Designing a minibinder against a PemK/MazF family toxin

Our target is a type II toxin-antitoxin system PemK/MazF family toxin from Fructilactobacillus.

Here is its sequence: MTDEYIPKQKDIIYLDFDPQSGLEIKKRRPALVLSKGDYSERTGLVAVTPITHGQKNHVTSITVKGKEIDGYVNALQFYTFGFRTRHAQYVEKISNRVFIKVMNVIRQIF

And here is the starting binder: SEDEKIKSDALDLVMFITIAARNAKSAEQIRQLGRHFHSGMSRLTALLKDKRLKNHLSGVMKRLKPKLKKITRKELLAFIKEVRDIPKS

In silico complex, binder last:
Amino acid sequence: MTDEYIPKQKDIIYLDFDPQSGLEIKKRRPALVLSKGDYSERTGLVAVTPITHGQKNHVTSITVKGKEIDGYVNALQFYTFGFRTRHAQYVEKISNRVFIKVMNVIRQIF
Amino acid sequence: SEDEKIKSDALDLVMFITIAARNAKSAEQIRQLGRHFHSGMSRLTALLKDKRLKNHLSGVMKRLKPKLKKITRKELLAFIKEVRDIPKS
């Protein structure tokens, strides 16, 4: 049996977002993984923040620049999904520096 | 210990759902977060070896399940707080 991909912290992934928000057959969008791999394996869930393009629109928006994907994340607007039914697909892993910036914003609120 | 790892994951689930629930913009998003909290916490609870803790969390999940169809933000956060406030020992 082939083991499936388990999302891990700092992964940039593609996954299927809610069809209602995307309005076409399964809108795939890039997202930054916040949750640990062990968490995802045990719960079946992943916590992600979408990576968007365009101008920064929040004071908490943080620039993400990878080899394949760049854009902005809002560290205070993240989602929890079942990652198996959303077809999560690994793209790349971001640097610790960028990830720490995102988590610092989250820790200020939590 | 294995139970300590499961407790750590439970606290992460609490953190993720709490922040997501505070930021949710619709009742449907809140109900989805409730379903995720219930299913994720139930999976973690099933892995616990400490019978007292396992029975306590199972009880909380049993009370939560019938409320999921109409759960409000306030109700969801209250159930999350019950899990967060688990006695340590």
């Amino acid at each position: 049996m082939t083991d499936e991909y388990i999302p891990k912290q700092k992964d940039i992934i593609y996954l299927d977002f809610d069809p209602q928000s995307g309005l076409e057959i399964k809108k795939r969008r890039p997202a930054l993984v916040l949750s640990k791999g062990d968490y995802s394996e045990r719960t079946g869930l992943v916590a992600v923040t979408p990576i968007t393009h365009g101008q920064k629109n929040h004071v908490t928006s943080i620039t993400v620049k990878g080899k394949e994907i760049d854009g902005y994340v809002n560290a205070l607007q993240f989602y929890t999904f079942g990652f198996r039914t959303r077809h999560a697909q690994y793209v790349e892993k971001i640097s610790n520096r960028v990830f720490i910036k995102v988590m610092n914003v989250i820790r200020q609120i939590f | 210990s294995e139970d300590e790892k499961i407790k750590s994951d439970a606290l992460d689930l609490v953190m993720f759902i709490t922040i997501a629930a505070r930021n949710a913009k619709s009742a449907e998003q809140i109900r989805q977060l409730g379903r995720h909290f219930h299913s994720g916490m139930s999976r973690l609870t099933a892995l616990l070896k400490d019978k007292r803790l396992k029975n306590h969390l199972s009880g909380v999940m049993k009370r939560l399940k019938p409320k999921l169809k109409k759960i409000t933000r306030k109700e969801l956060l209250a159930f999350i707080k019950e899990v967060r406030d688990i006695p340590k020992s």

The structures and binding effects we will discuss may be plausible, but all are computed and none is measured.

We begin with D9L, in the binder's first helix, a mutation expected to enhance affinity greatly. The aspartate lies against target Y39 and forms a salt bridge with target R42. Leucine touches both, along with target D38, and binder I6 now meets R42 as well. Binder D12 loses its salt bridge to target K36, and binder H36 and R43 each lose a hydrogen bond to the target backbone. Nonpolar packing here seems to outweigh those polar contacts, and this candidate becomes the working design.

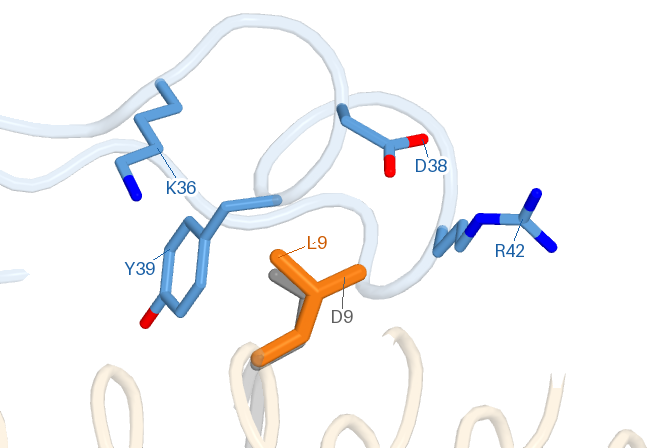
D9L beside target D38, Y39 and R42, with the old side chain gray, the new one orange and the target's residues blue. These views use one predicted model apiece and draw its polar contacts as dashes; only those that persist from model to model count as bonds in the text.

F16Y, on the same helix, makes binding far less likely, by the model. The phenylalanine nestles among target L34, S35, Y39, A47 and F78, whereas the tyrosine candidate cannot be placed reliably on the target. Only a hydroxyl is added, so I infer that this largely nonpolar pocket lacks either room or a partner for it. We keep F16.

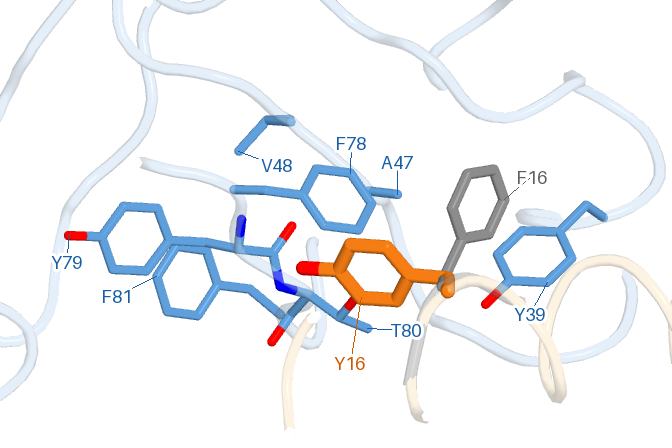
F16Y laid onto the earlier pose, near target Y39, A47 and F78.

In the second helix, H36W is expected to reduce affinity sharply. Histidine rests against target L45 and F81, and tryptophan extends that contact to T80 and G82. The larger ring may fit awkwardly, though the contacts alone do not explain the loss. Touching more residues is no guarantee of a gain, and H36 stays.

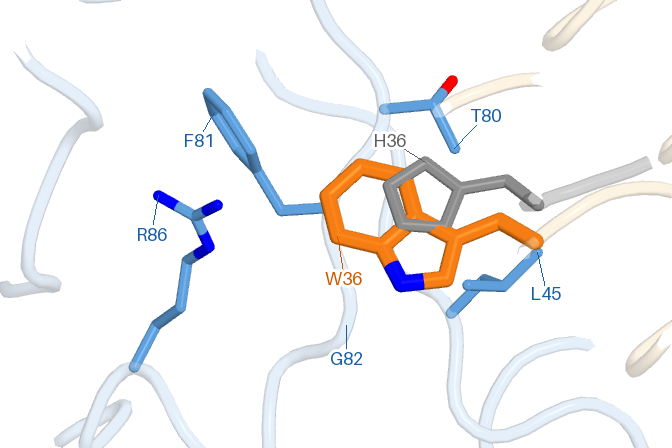
H36W with target L45, T80, F81 and G82.

One turn away, Q32V leaves predicted affinity about the same. Glutamine only grazes target F81 and R86, and valine makes no consistent contact, so there is apparently little to lose. The working design keeps its glutamine.

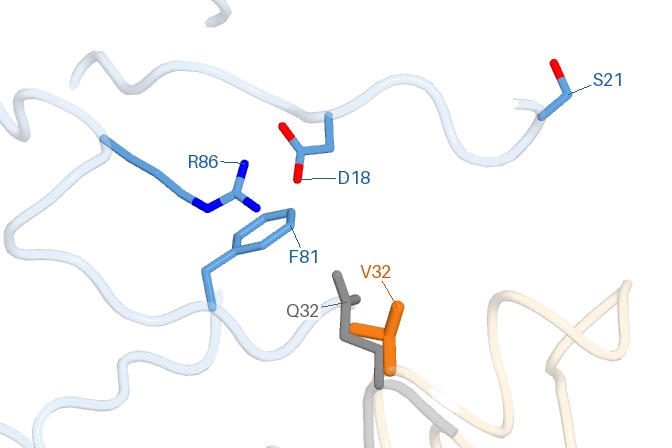
Q32V near target D18, F81 and R86.

Back on the first helix, the M15L candidate is less likely to bind, by the model. Both side chains lean on target F110, and binder H36 even regains its hydrogen bond to the backbone of target T80. Perhaps flexible, unbranched methionine follows the aromatic surface better than leucine can. We stay with M15.

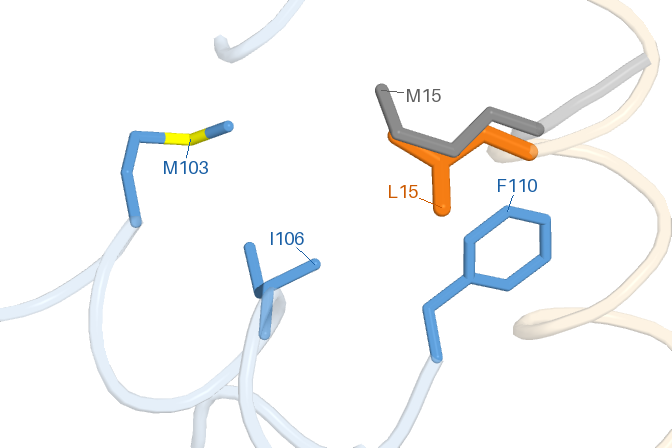
M15L alongside target M103, I106 and F110.

With L9Y, we expect a large reduction in affinity. Tyrosine meets the same target residues as leucine, D38, Y39 and R42, so its partners offer no explanation. The site may suit a compact aliphatic group better than either a bulky ring or the original charged aspartate. Leucine remains.

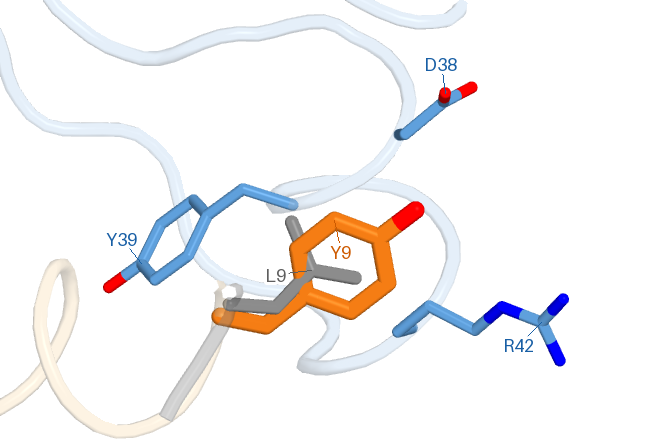
L9Y next to target D38, Y39 and R42.

Near the binder's amino terminus, E2K gives a candidate that the model finds much less likely to bind. Glutamate forms a salt bridge with target R42, while lysine finds no lasting partner. Reversing the charge removes an attraction and may add repulsion, so we retain E2.

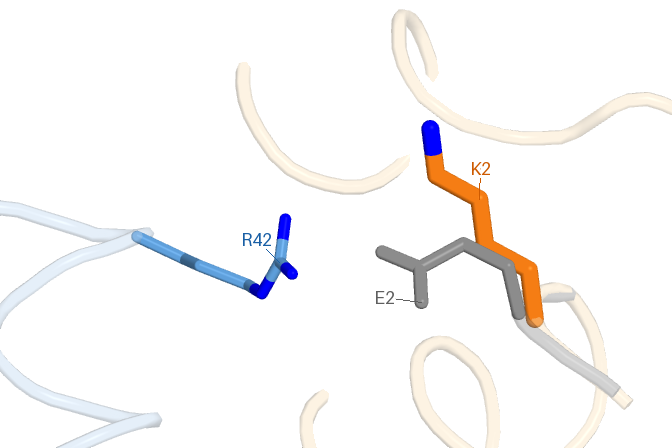
E2K and target R42.

At the far end of that helix, N23Q is expected to enhance affinity. In the working design, asparagine just brushes target L76. Glutamine, longer by one methylene, packs against this loop residue and hydrogen bonds to its backbone. The extra reach probably lets the amide meet its partner more comfortably, and we carry Q23 forward.

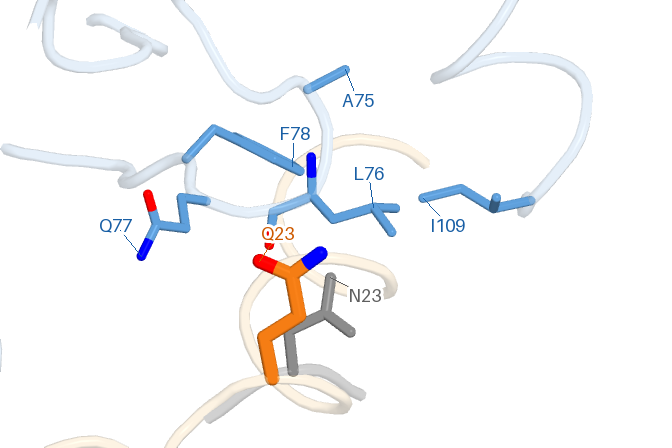
N23Q with target L76, Q77 and F78.

A turn earlier, A20Q makes the design more likely to bind, by the model. Alanine scarcely reaches target F78. Glutamine lies along F78 and Y79 and hydrogen bonds to both the backbone and the side chain of T80, on a target strand. Binder H36 also picks up contact with T80.

In exchange, binder R22 loses a hydrogen bond to the backbone of target I109, binder Q23 stops packing against target L76, and binder R84 leaves target F110. The new hold on the strand appears to be worth that price, and Q20 joins the working design.

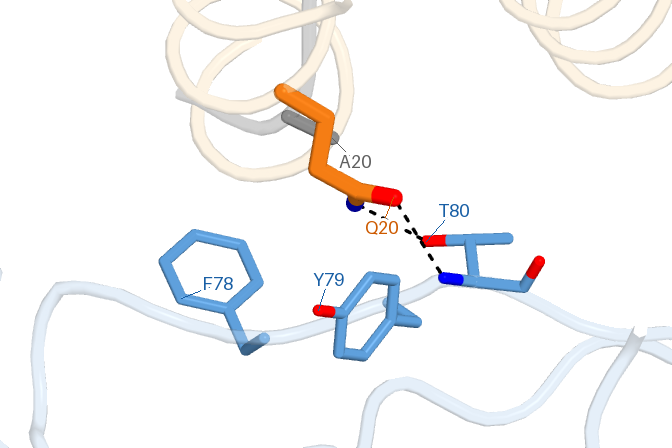
A20Q beside target F78, Y79 and T80.

M15I is expected to reduce affinity. Isoleucine still touches target F110, as methionine does, but binder T18 loses its contact with that ring. Two branched replacements have now fared worse, which supports the idea that shape and flexibility matter here. Methionine stays.

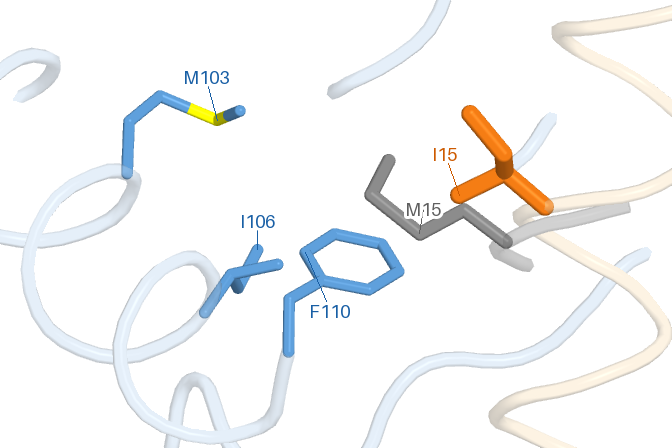
M15I near target M103, I106 and F110.

With L13E, also in the first helix, the model makes binding far less likely. Leucine sits against target Y39, and with glutamate no dependable bound arrangement emerges. The likely cost is losing a nonpolar contact while pushing a charge into a place sheltered from water. We keep L13.

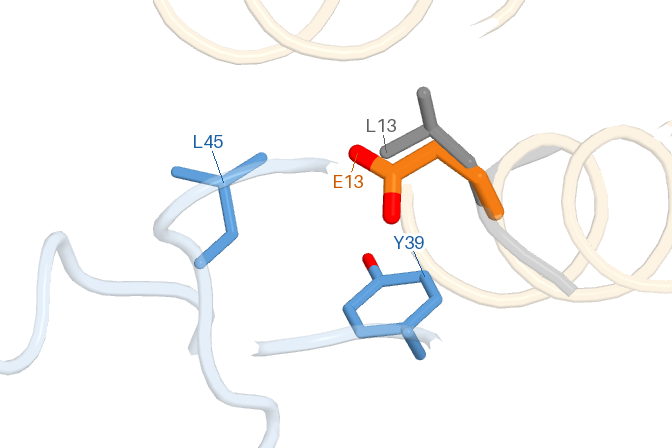
L13E superimposed on the earlier pose, with target Y39 and L45.

On the second helix, R43Y is expected to reduce affinity greatly. Arginine packs against target T43 and hydrogen bonds to the backbone of target R42 and T43, despite the like charge of target R84 nearby. Tyrosine would remove that repulsion, yet the model cannot settle on a placement for this candidate. Arginine's bonds to the end of the target helix presumably matter more, and it remains.

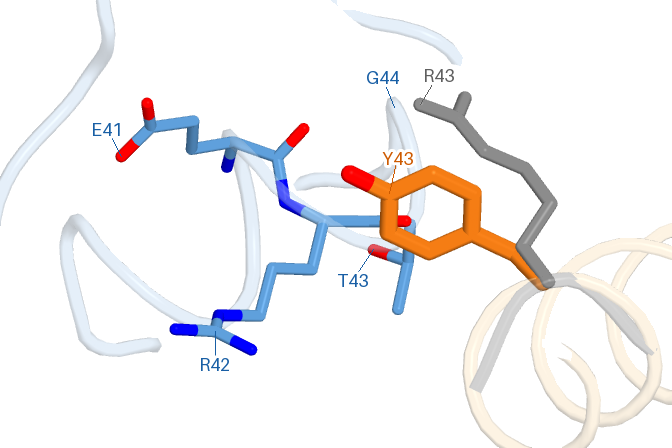
R43Y laid onto the earlier pose, beside target R42, T43 and G44.

The Q32E candidate is about as likely to bind as the working design, by the model. At this stage, binder Q32 hydrogen bonds to target D18. Glutamate instead forms a salt bridge with target R86 but sits close to the negative D18. The two effects may cancel, and we do not adopt the mutation.

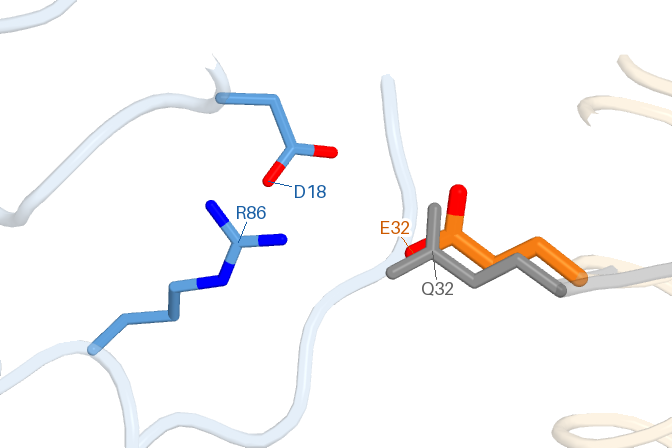
Q32E with target D18 and R86.

The opposite charge, Q32R, also leaves expected affinity essentially unchanged. Arginine gives up the bond to target D18, hydrogen bonds to the backbone of target T80 and rests on target F81, while approaching the positive target R86. This looks like another even trade, so glutamine stays.

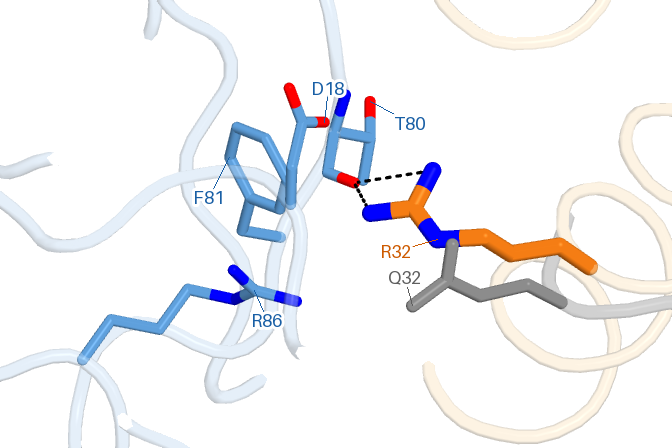
Q32R among target D18, T80, F81 and R86.

For Q20L, a steep reduction in affinity is expected. Glutamine packs against target F78 and Y79 and bonds to T80, while the leucine candidate has no trustworthy position on the target. Leucine offers similar bulk, but its side chain, like alanine's, cannot hydrogen bond. That suggests the amide matters, and we keep Q20.

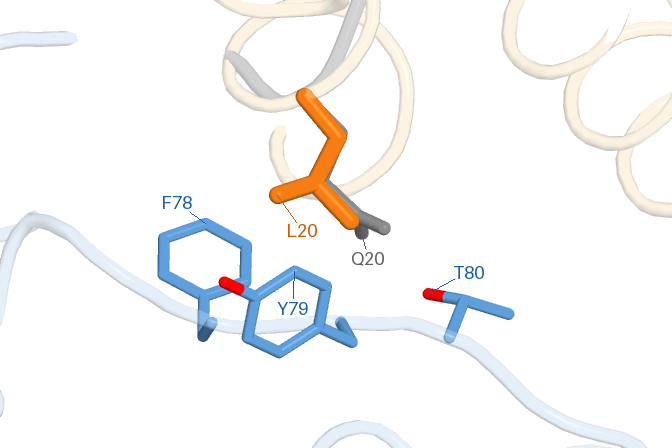
Q20L superimposed on the earlier pose, near target F78, Y79 and T80.

L9P leaves the binder far less likely to bind, by the model. Where leucine covers target D38, Y39 and R42, proline yields no convincing complex. Proline lacks the backbone amide hydrogen that a helix needs, so it probably distorts the first helix as well as giving up packing. We retain L9.

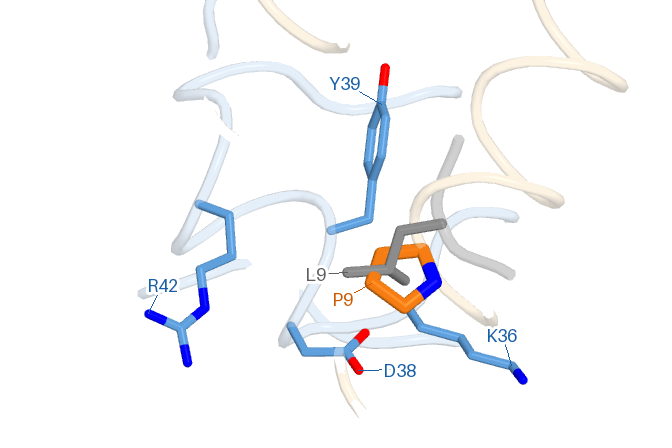
L9P with target K36, D38, Y39 and R42.

The best candidate overall therefore carries D9L, A20Q and N23Q. By the model, it is far more likely to bind than the starting binder, and its interface is predicted with confidence.

Its sequence is: SEDEKIKSLALDLVMFITIQARQAKSAEQIRQLGRHFHSGMSRLTALLKDKRLKNHLSGVMKRLKPKLKKITRKELLAFIKEVRDIPKS

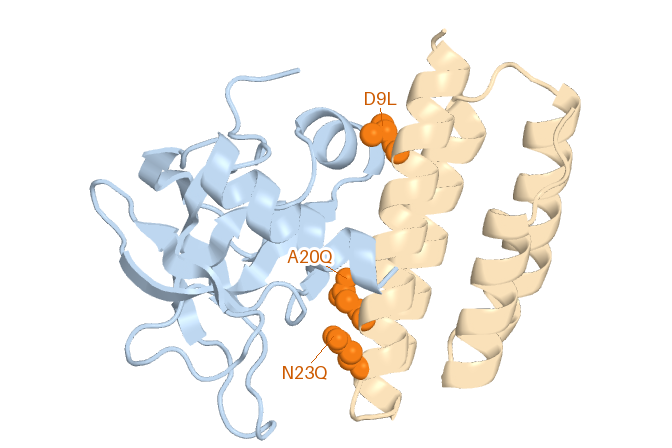
The whole final complex, with the target pale blue, the binder pale orange and the side chains changed by D9L, A20Q and N23Q as orange spheres.

So what does this target want from a binder? The predictions favor an unbroken first helix with a closely fitted nonpolar face: leucines at 9 and 13 against target Y39, phenylalanine at 16 in the neighboring pocket, and methionine at 15 on target F110. Around that face they favor well-placed polar groups. Binder E2 pairs with target R42, glutamines at 20 and 23 reach target T80 and the backbone of L76, and binder R43 bonds to the end of a target helix. Binder position 36 prefers histidine to tryptophan, while position 32 tolerates every replacement tried.

The predictions argue against tyrosine at binder positions 9, 16 and 43, proline at 9, negative charge at 9 or 13, lysine at 2, branched side chains at 15, and a purely nonpolar side chain at 20.